Side-chain swaps in a minibinder against the YkoW EAL domain

The target was the EAL domain of the signaling protein YkoW from Bacillus subtilis.

Target sequence: KLNQEMVLREAIENDRFVLHYQPQFSVKKQKMTGAEALIRLVTPDGQLRPPGEFIGVAEETGLIIDIGKWIIDEACKQARIWHDKGYDLSVAINISARQFQSKDLIPLIKDTLNKYQLPPQLLEVEVTESMTMDNLNHSKKVLSSLTELGIRISIDDFGTGHSSLSYLKDFPIHRLKIDKSFIDDIQTHPKSEQITGAIIAMGHQLSLQVIAEGVENAAQKQLLFEKGCDHLQGFFFSRPIPPEQFEQFIIEQP

Starting binder sequence: DDNRSAFIALMLVMALAKLYKNDGGDEEALQELKKILKEAVDILSPEDARMLLEVLRAIFGDVGDDNEEEFKEIEEELERIIQ

All structures here were predicted, and every effect on binding was a computational judgment of the modelled interface, not a measurement.

Round 1. Ala17 to Lys, in the binder's first helix, made predicted affinity fall sharply. Ala17 had rested against the target's Phe182, but with lysine the binder could not be placed reliably. A long, charged side chain probably had no room beside that aromatic ring. The starting design remained the parent.

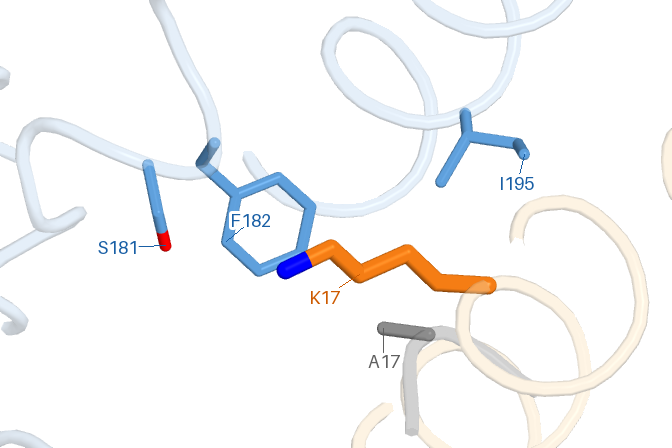
Binder Ala17 to Lys near target Ser181, Phe182 and Ile195, with the old side chain in gray, the new one in orange and target residues in blue. Only one of the repeated predictions is pictured each time, with dashes for its possible hydrogen bonds; some don't hold up in repeat predictions, and the text doesn't count them.

Round 2. Phe7 to Leu, also in helix 1, left the modelled interaction about as strong as before. Phenylalanine had touched the target's Leu165, Leu168, Lys169 and Leu206, while leucine reached only Leu168 and Leu206. Hydrophobic contact with those leucines apparently sufficed without a ring. The parent kept Phe7.

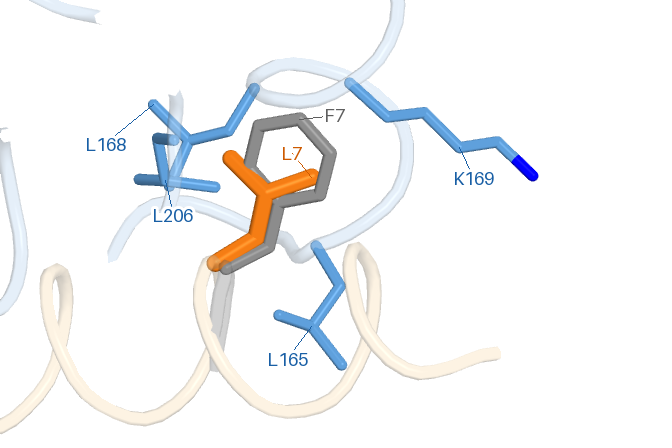
Binder Phe7 to Leu with target Leu165, Leu168, Lys169 and Leu206.

Round 3. Ala6 to Tyr in helix 1, paired with Ile59 to Thr in helix 3, was strongly disfavored by the calculation. Ala6 had sat against target Gln205 and Leu206. Ile59 had leaned on target Ile195 and hydrogen-bonded to target Lys191 through backbone. No dependable complex emerged. Crowding by tyrosine or lost hydrophobic surface at threonine could have been responsible, and both swaps were dropped.

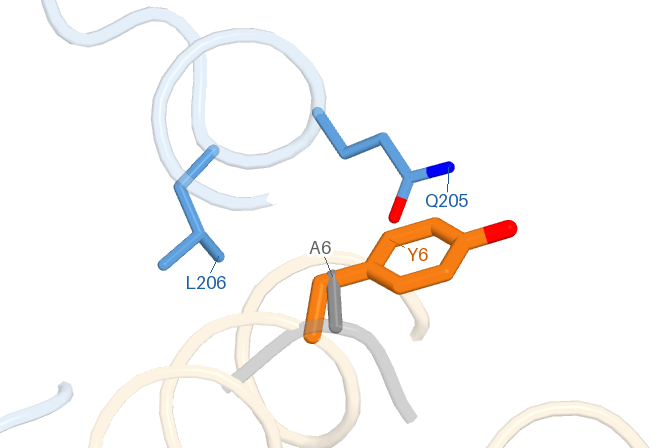
Binder Ala6 to Tyr with target Gln205 and Leu206.

Round 4. Ala15 to Gln and Ala17 to Gly, both in helix 1, together raised predicted affinity. Ala15 had touched Thr160 in a target loop, and glutamine instead hydrogen-bonded to the backbone of neighboring Gly159. Gly17 only grazed target Phe182 and Ile195. Binder Arg4, Leu10 and Met11 gained contact with target Lys169, Ile199 and Phe158, respectively, while binder Tyr20 lost its hydrogen bond to target Ser192. The helix may have settled differently, but neither swap could be credited alone. This design became the parent.

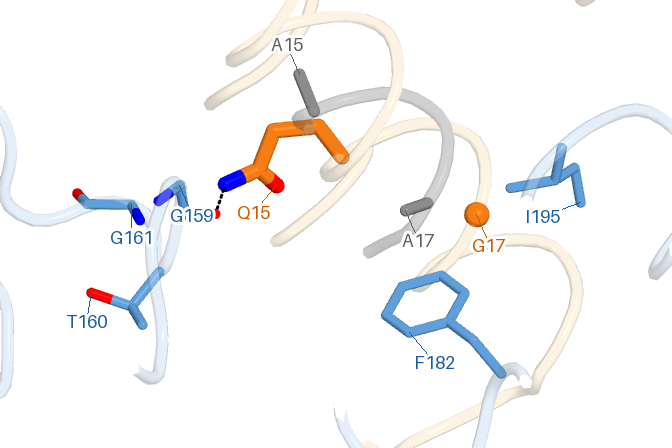
Binder Ala17 to Gly and Ala15 to Gln with target Gly159, Thr160, Gly161, Phe182 and Ile195.

Round 5. With Glu32 to Arg, in helix 2, the modelled interaction got stronger. Glutamate had hardly reached target Gly161, whereas arginine lay against His162 in the same loop, plausibly thanks to its greater length. Binder Lys18 also picked up target Phe182, although binder Ala9 and Ala58 lost some packing. Arg32 was carried forward.

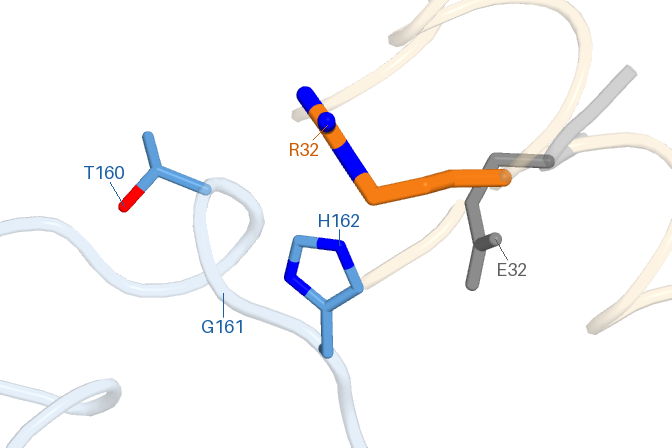
Binder Glu32 to Arg with target Thr160, Gly161 and His162.

Round 6. Met14 to Gln in helix 1 and Asp48 to Ser in helix 3 made the design much less likely to bind, by the model. Met14 had nestled among target Phe158, Phe182 and Ile199, while Asp48 had only brushed target Gln205. The variant had no trustworthy binding arrangement. A polar amide in that hydrophobic pocket was a plausible cause, but the serine could not be cleared. Neither swap was kept.

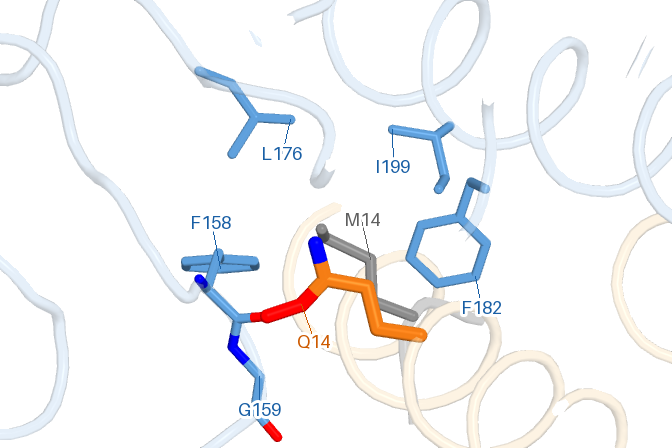
Binder Met14 to Gln with target Phe158, Gly159, Leu176, Phe182 and Ile199.

Round 7. Arg4 to Glu, near the start of helix 1, lowered predicted affinity. Both side chains lay against target Lys169, and the opposite charge produced no salt bridge. Binder Phe7 traded target Phe171 for Phe158 and Lys169, and binder Gln15 left target Gly159. The reversal may have shifted the helix, though the contacts gave no clear cause. Arg4 stayed.

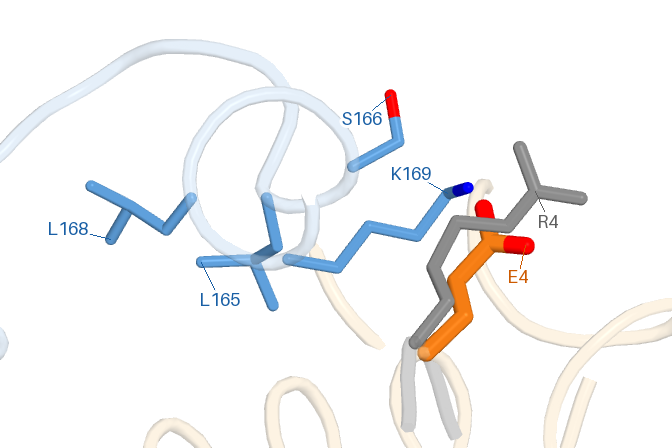
Binder Arg4 to Glu with target Leu165, Ser166, Leu168 and Lys169.

Round 8. Met11 to Ala and Lys18 to Pro, both in helix 1, weakened the modelled interaction greatly. Met11 had packed against target Phe158 and Leu168. Lys18 had touched target Thr160 and Phe182 and formed a salt bridge with Asp179. The variant's position on the target was uncertain. Alanine removed hydrophobic bulk, while proline removed the charge and could have bent the helix, so either might have done the damage. The parent was unchanged.

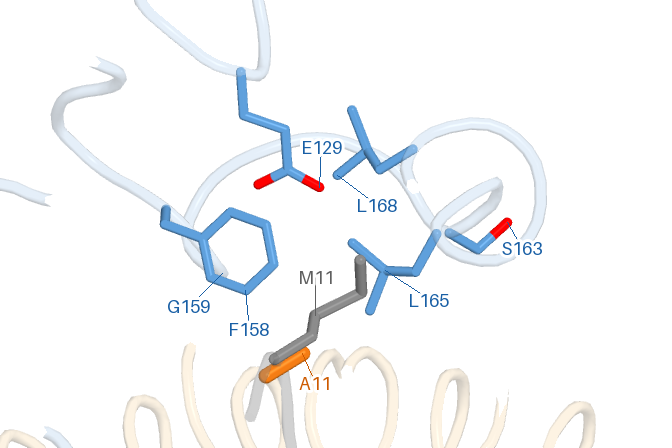
Binder Met11 to Ala with target Phe158, Gly159, Leu165 and Leu168.

Round 9. Lys18 to Met, alone this time, sent predicted affinity far below the parent's. Methionine lost the salt bridge to target Asp179 and the contact with Thr160, and scarcely met Phe182. Further along helix 1, binder Phe7 lost target Phe171 and Ile173. Since methionine is similar in length and suits a helix, the missing positive charge was the likeliest explanation, one that also fitted the proline variant. Lys18 was retained.

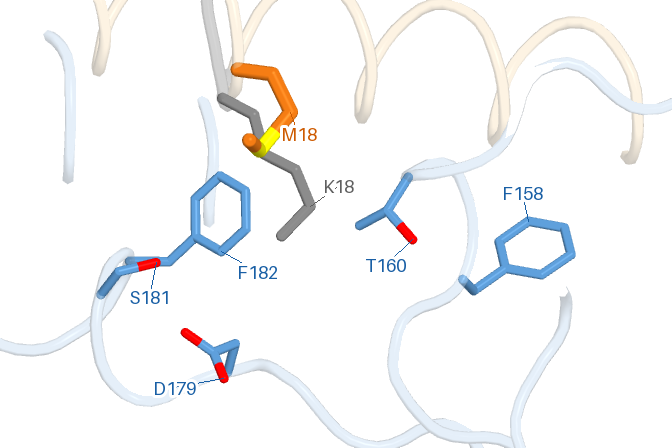
Binder Lys18 to Met with target Thr160, Asp179 and Phe182.

Round 10. The calculation heavily disfavored Asp48 to Glu in helix 3. Aspartate had been at the fringe of target Gln205, and the longer glutamate reached Met202. Binder Ala9 and Val13 gained packing nearby, while binder Phe7 and Gln15 lost some. A carboxylate against a hydrophobic methionine may have been costly, but the size of the drop was hard to explain. The result also left Ser48 a suspect in round 6. The parent kept Asp48.

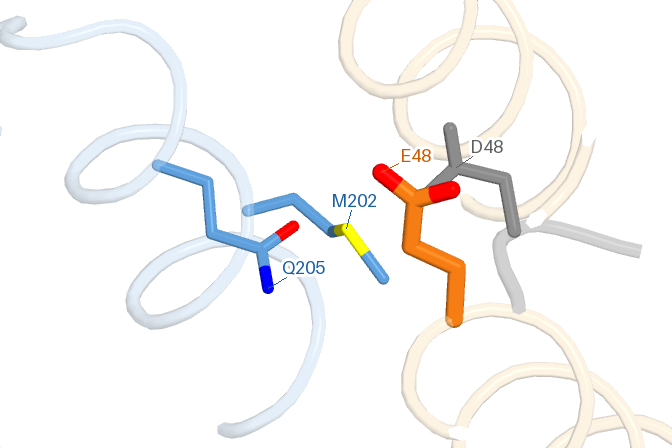
Binder Asp48 to Glu with target Met202 and Gln205.

Round 11. After Met11 to Thr, in helix 1, the modelled interaction was weaker. Methionine had spanned target Phe158 and Leu168, but threonine made only a glancing contact with Phe158. Binder Phe7 again lost target Phe171 and Ile173. As with the earlier alanine, a short side chain probably left this hydrophobic patch underfilled. The swap was discarded.

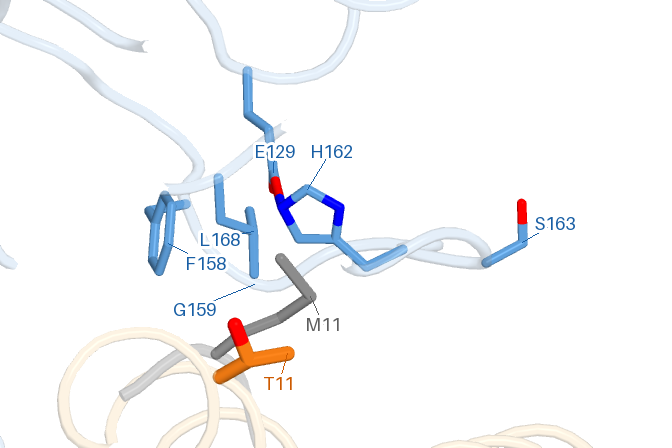
Binder Met11 to Thr with target Phe158, Gly159 and Leu168.

Round 12. Ala58 to Ile, in helix 3, made the design more likely to bind, by the model. Alanine had fallen just short of target Lys191 and Gln194, and isoleucine packed against both. These polar residues have nonpolar stems, which the larger side chain presumably covered. Binder Met14 also gained target Leu176, and binder Ile43 gained target Leu165. This variant became the parent.

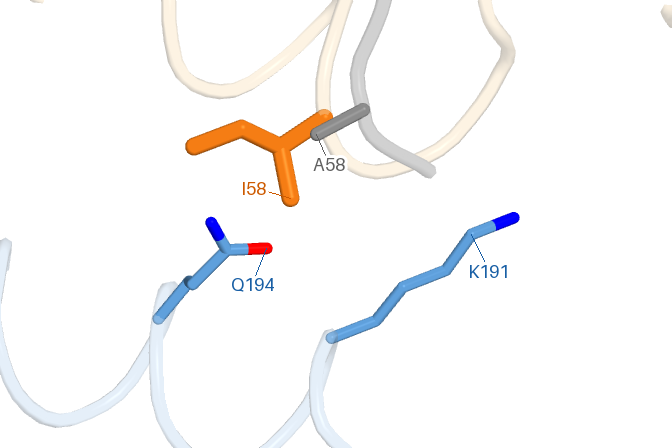
Binder Ala58 to Ile with target Lys191 and Gln194.

Round 13. Asn22 to His, late in helix 1, left predicted affinity essentially level. Neither side chain made a consistent contact with the target, which probably explained the indifference. Asn22 stayed.

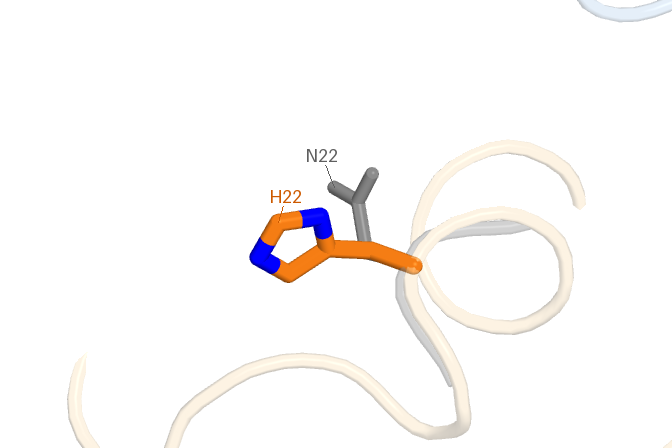
Binder Asn22 to His, with no target residue close enough to be drawn.

Round 14. Glu54 to Val, in helix 3, was disfavored by the calculation. Neither residue engaged the target steadily, yet binder Lys18 lost its salt bridge to target Asp179, and binder Arg4 and Phe7 lost packing. Binder Gln15 regained its hydrogen bond to target Gly159. Valine suits helices less well than glutamate, so the effect may have passed through the binder's own fold. Glu54 was retained.

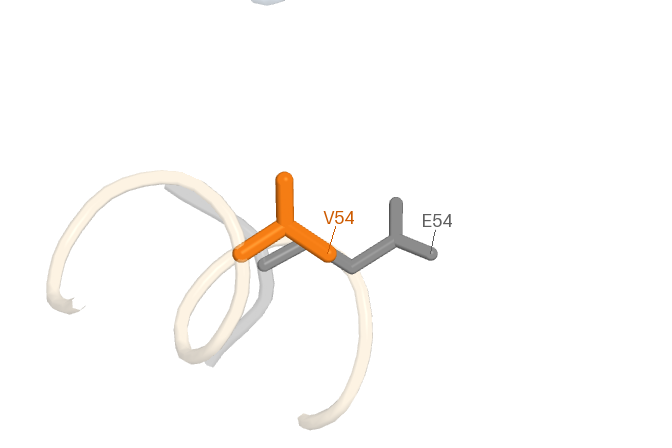
Binder Glu54 to Val, with no target residue near enough to show.

Round 15. Ala6 to Asn in helix 1, together with Ile43 to Ala in helix 2, cut predicted affinity steeply. Asn6 kept alanine's contact with target Leu206 and added a hydrogen bond to Gln205. Ala43 lost isoleucine's hold on target Leu165, and binder Met14 lost target Leu176. Reduced hydrophobic packing may have outweighed the new bond, or position 6 may have needed a small residue, as round 3 also allowed. Both swaps were dropped.

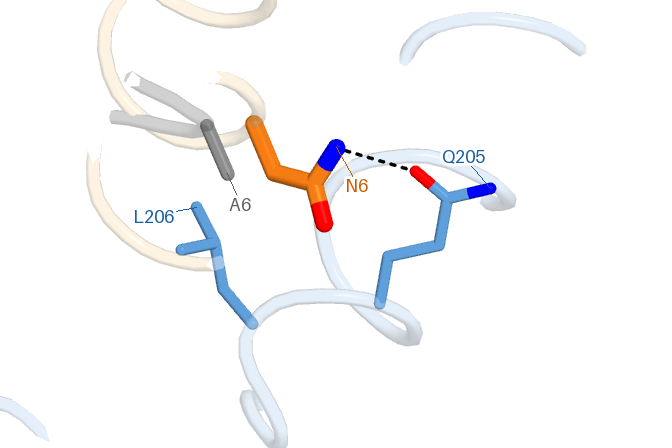
Binder Ala6 to Asn with target Gln205 and Leu206.

Round 16. The modelled interaction became much weaker with Asn3 to Tyr, at the start of helix 1. Asparagine had merely skimmed target Leu206, while tyrosine packed against both Lys169 and Leu206. However, binder Arg4 lost target Leu168, and binder Phe7 exchanged target Phe171 and Ile173 for Phe158. The bulky ring may have displaced its better-seated neighbors. The parent kept Asn3.

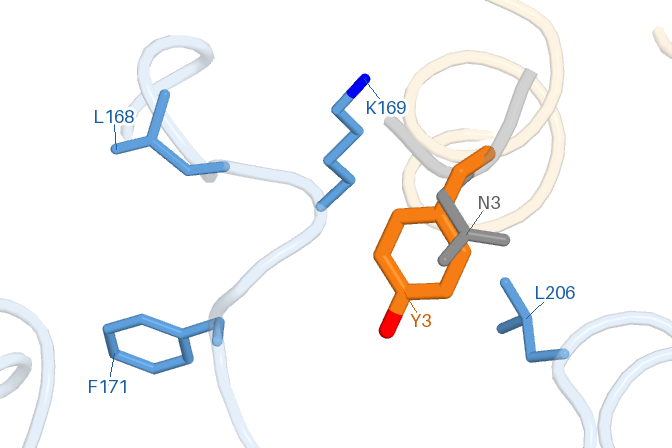
Binder Asn3 to Tyr with target Leu168, Lys169, Phe171 and Leu206.

Round 17. Tyr20 to Phe, in helix 1, was neither favored nor disfavored by the calculation. Both rings lay against target Lys191 and Ile195, and phenylalanine also touched His189. The hydroxyl, whose bond to target Ser192 had gone in round 4, seemed dispensable. Tyr20 stayed.

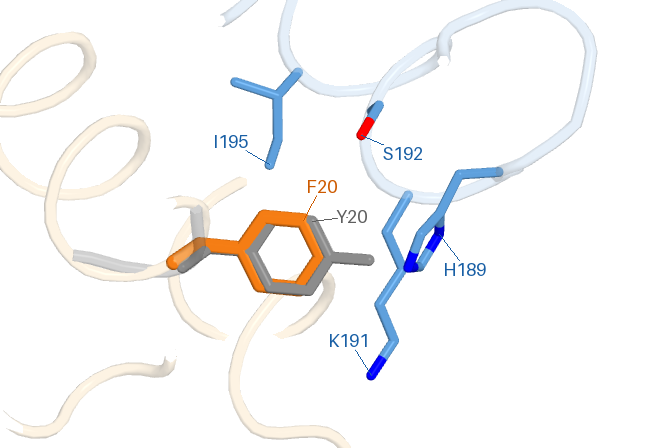
Binder Tyr20 to Phe with target His189, Lys191, Ser192 and Ile195.

The best design overall was the parent from round 12, carrying Ala15 to Gln, Ala17 to Gly, Glu32 to Arg and Ala58 to Ile. Its predicted binding was far better than the starting design's, and its interface was modelled with confidence.

Final binder sequence: DDNRSAFIALMLVMQLGKLYKNDGGDEEALQRLKKILKEAVDILSPEDARMLLEVLRIIFGDVGDDNEEEFKEIEEELERIIQ

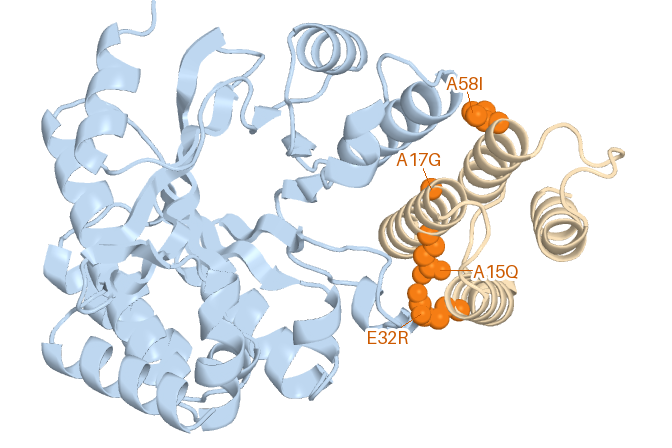
The whole final complex, with the target in pale blue, the binder in pale orange and the side chains that differ from the start as orange spheres.

For this target, the predictions favored a hydrophobic face on binder helix 1. Phe7, Leu10, Met11 and Met14 covered the target surface formed by Phe158, Leu168, Leu176, Ile199, Met202 and Leu206. Binder position 7 accepted leucine in the starting design, while position 11 did better with a long nonpolar side chain than with threonine.

Further along that helix, the calculation favored a positive charge at position 18, facing target Asp179, and accepted either tyrosine or phenylalanine at 20. Binder Lys21, never swapped, formed salt bridges with target Asp184 and Asp185. Gln15 and Gly17 were favored as a pair. On the other helices, predicted affinity rose with arginine at 32, near the target's His162 loop, and isoleucine at 58, against target Lys191 and Gln194.

The predictions argued against lysine at binder position 17, tyrosine at 3, glutamate at 4 or 48, and valine at 54. Changes at 6, 14, 43 and 59 were disfavored only in pairs, so their individual needs remained uncertain. Extra contacts did not ensure stronger predicted binding, particularly when the existing hydrophobic packing or the salt bridge to target Asp179 was lost.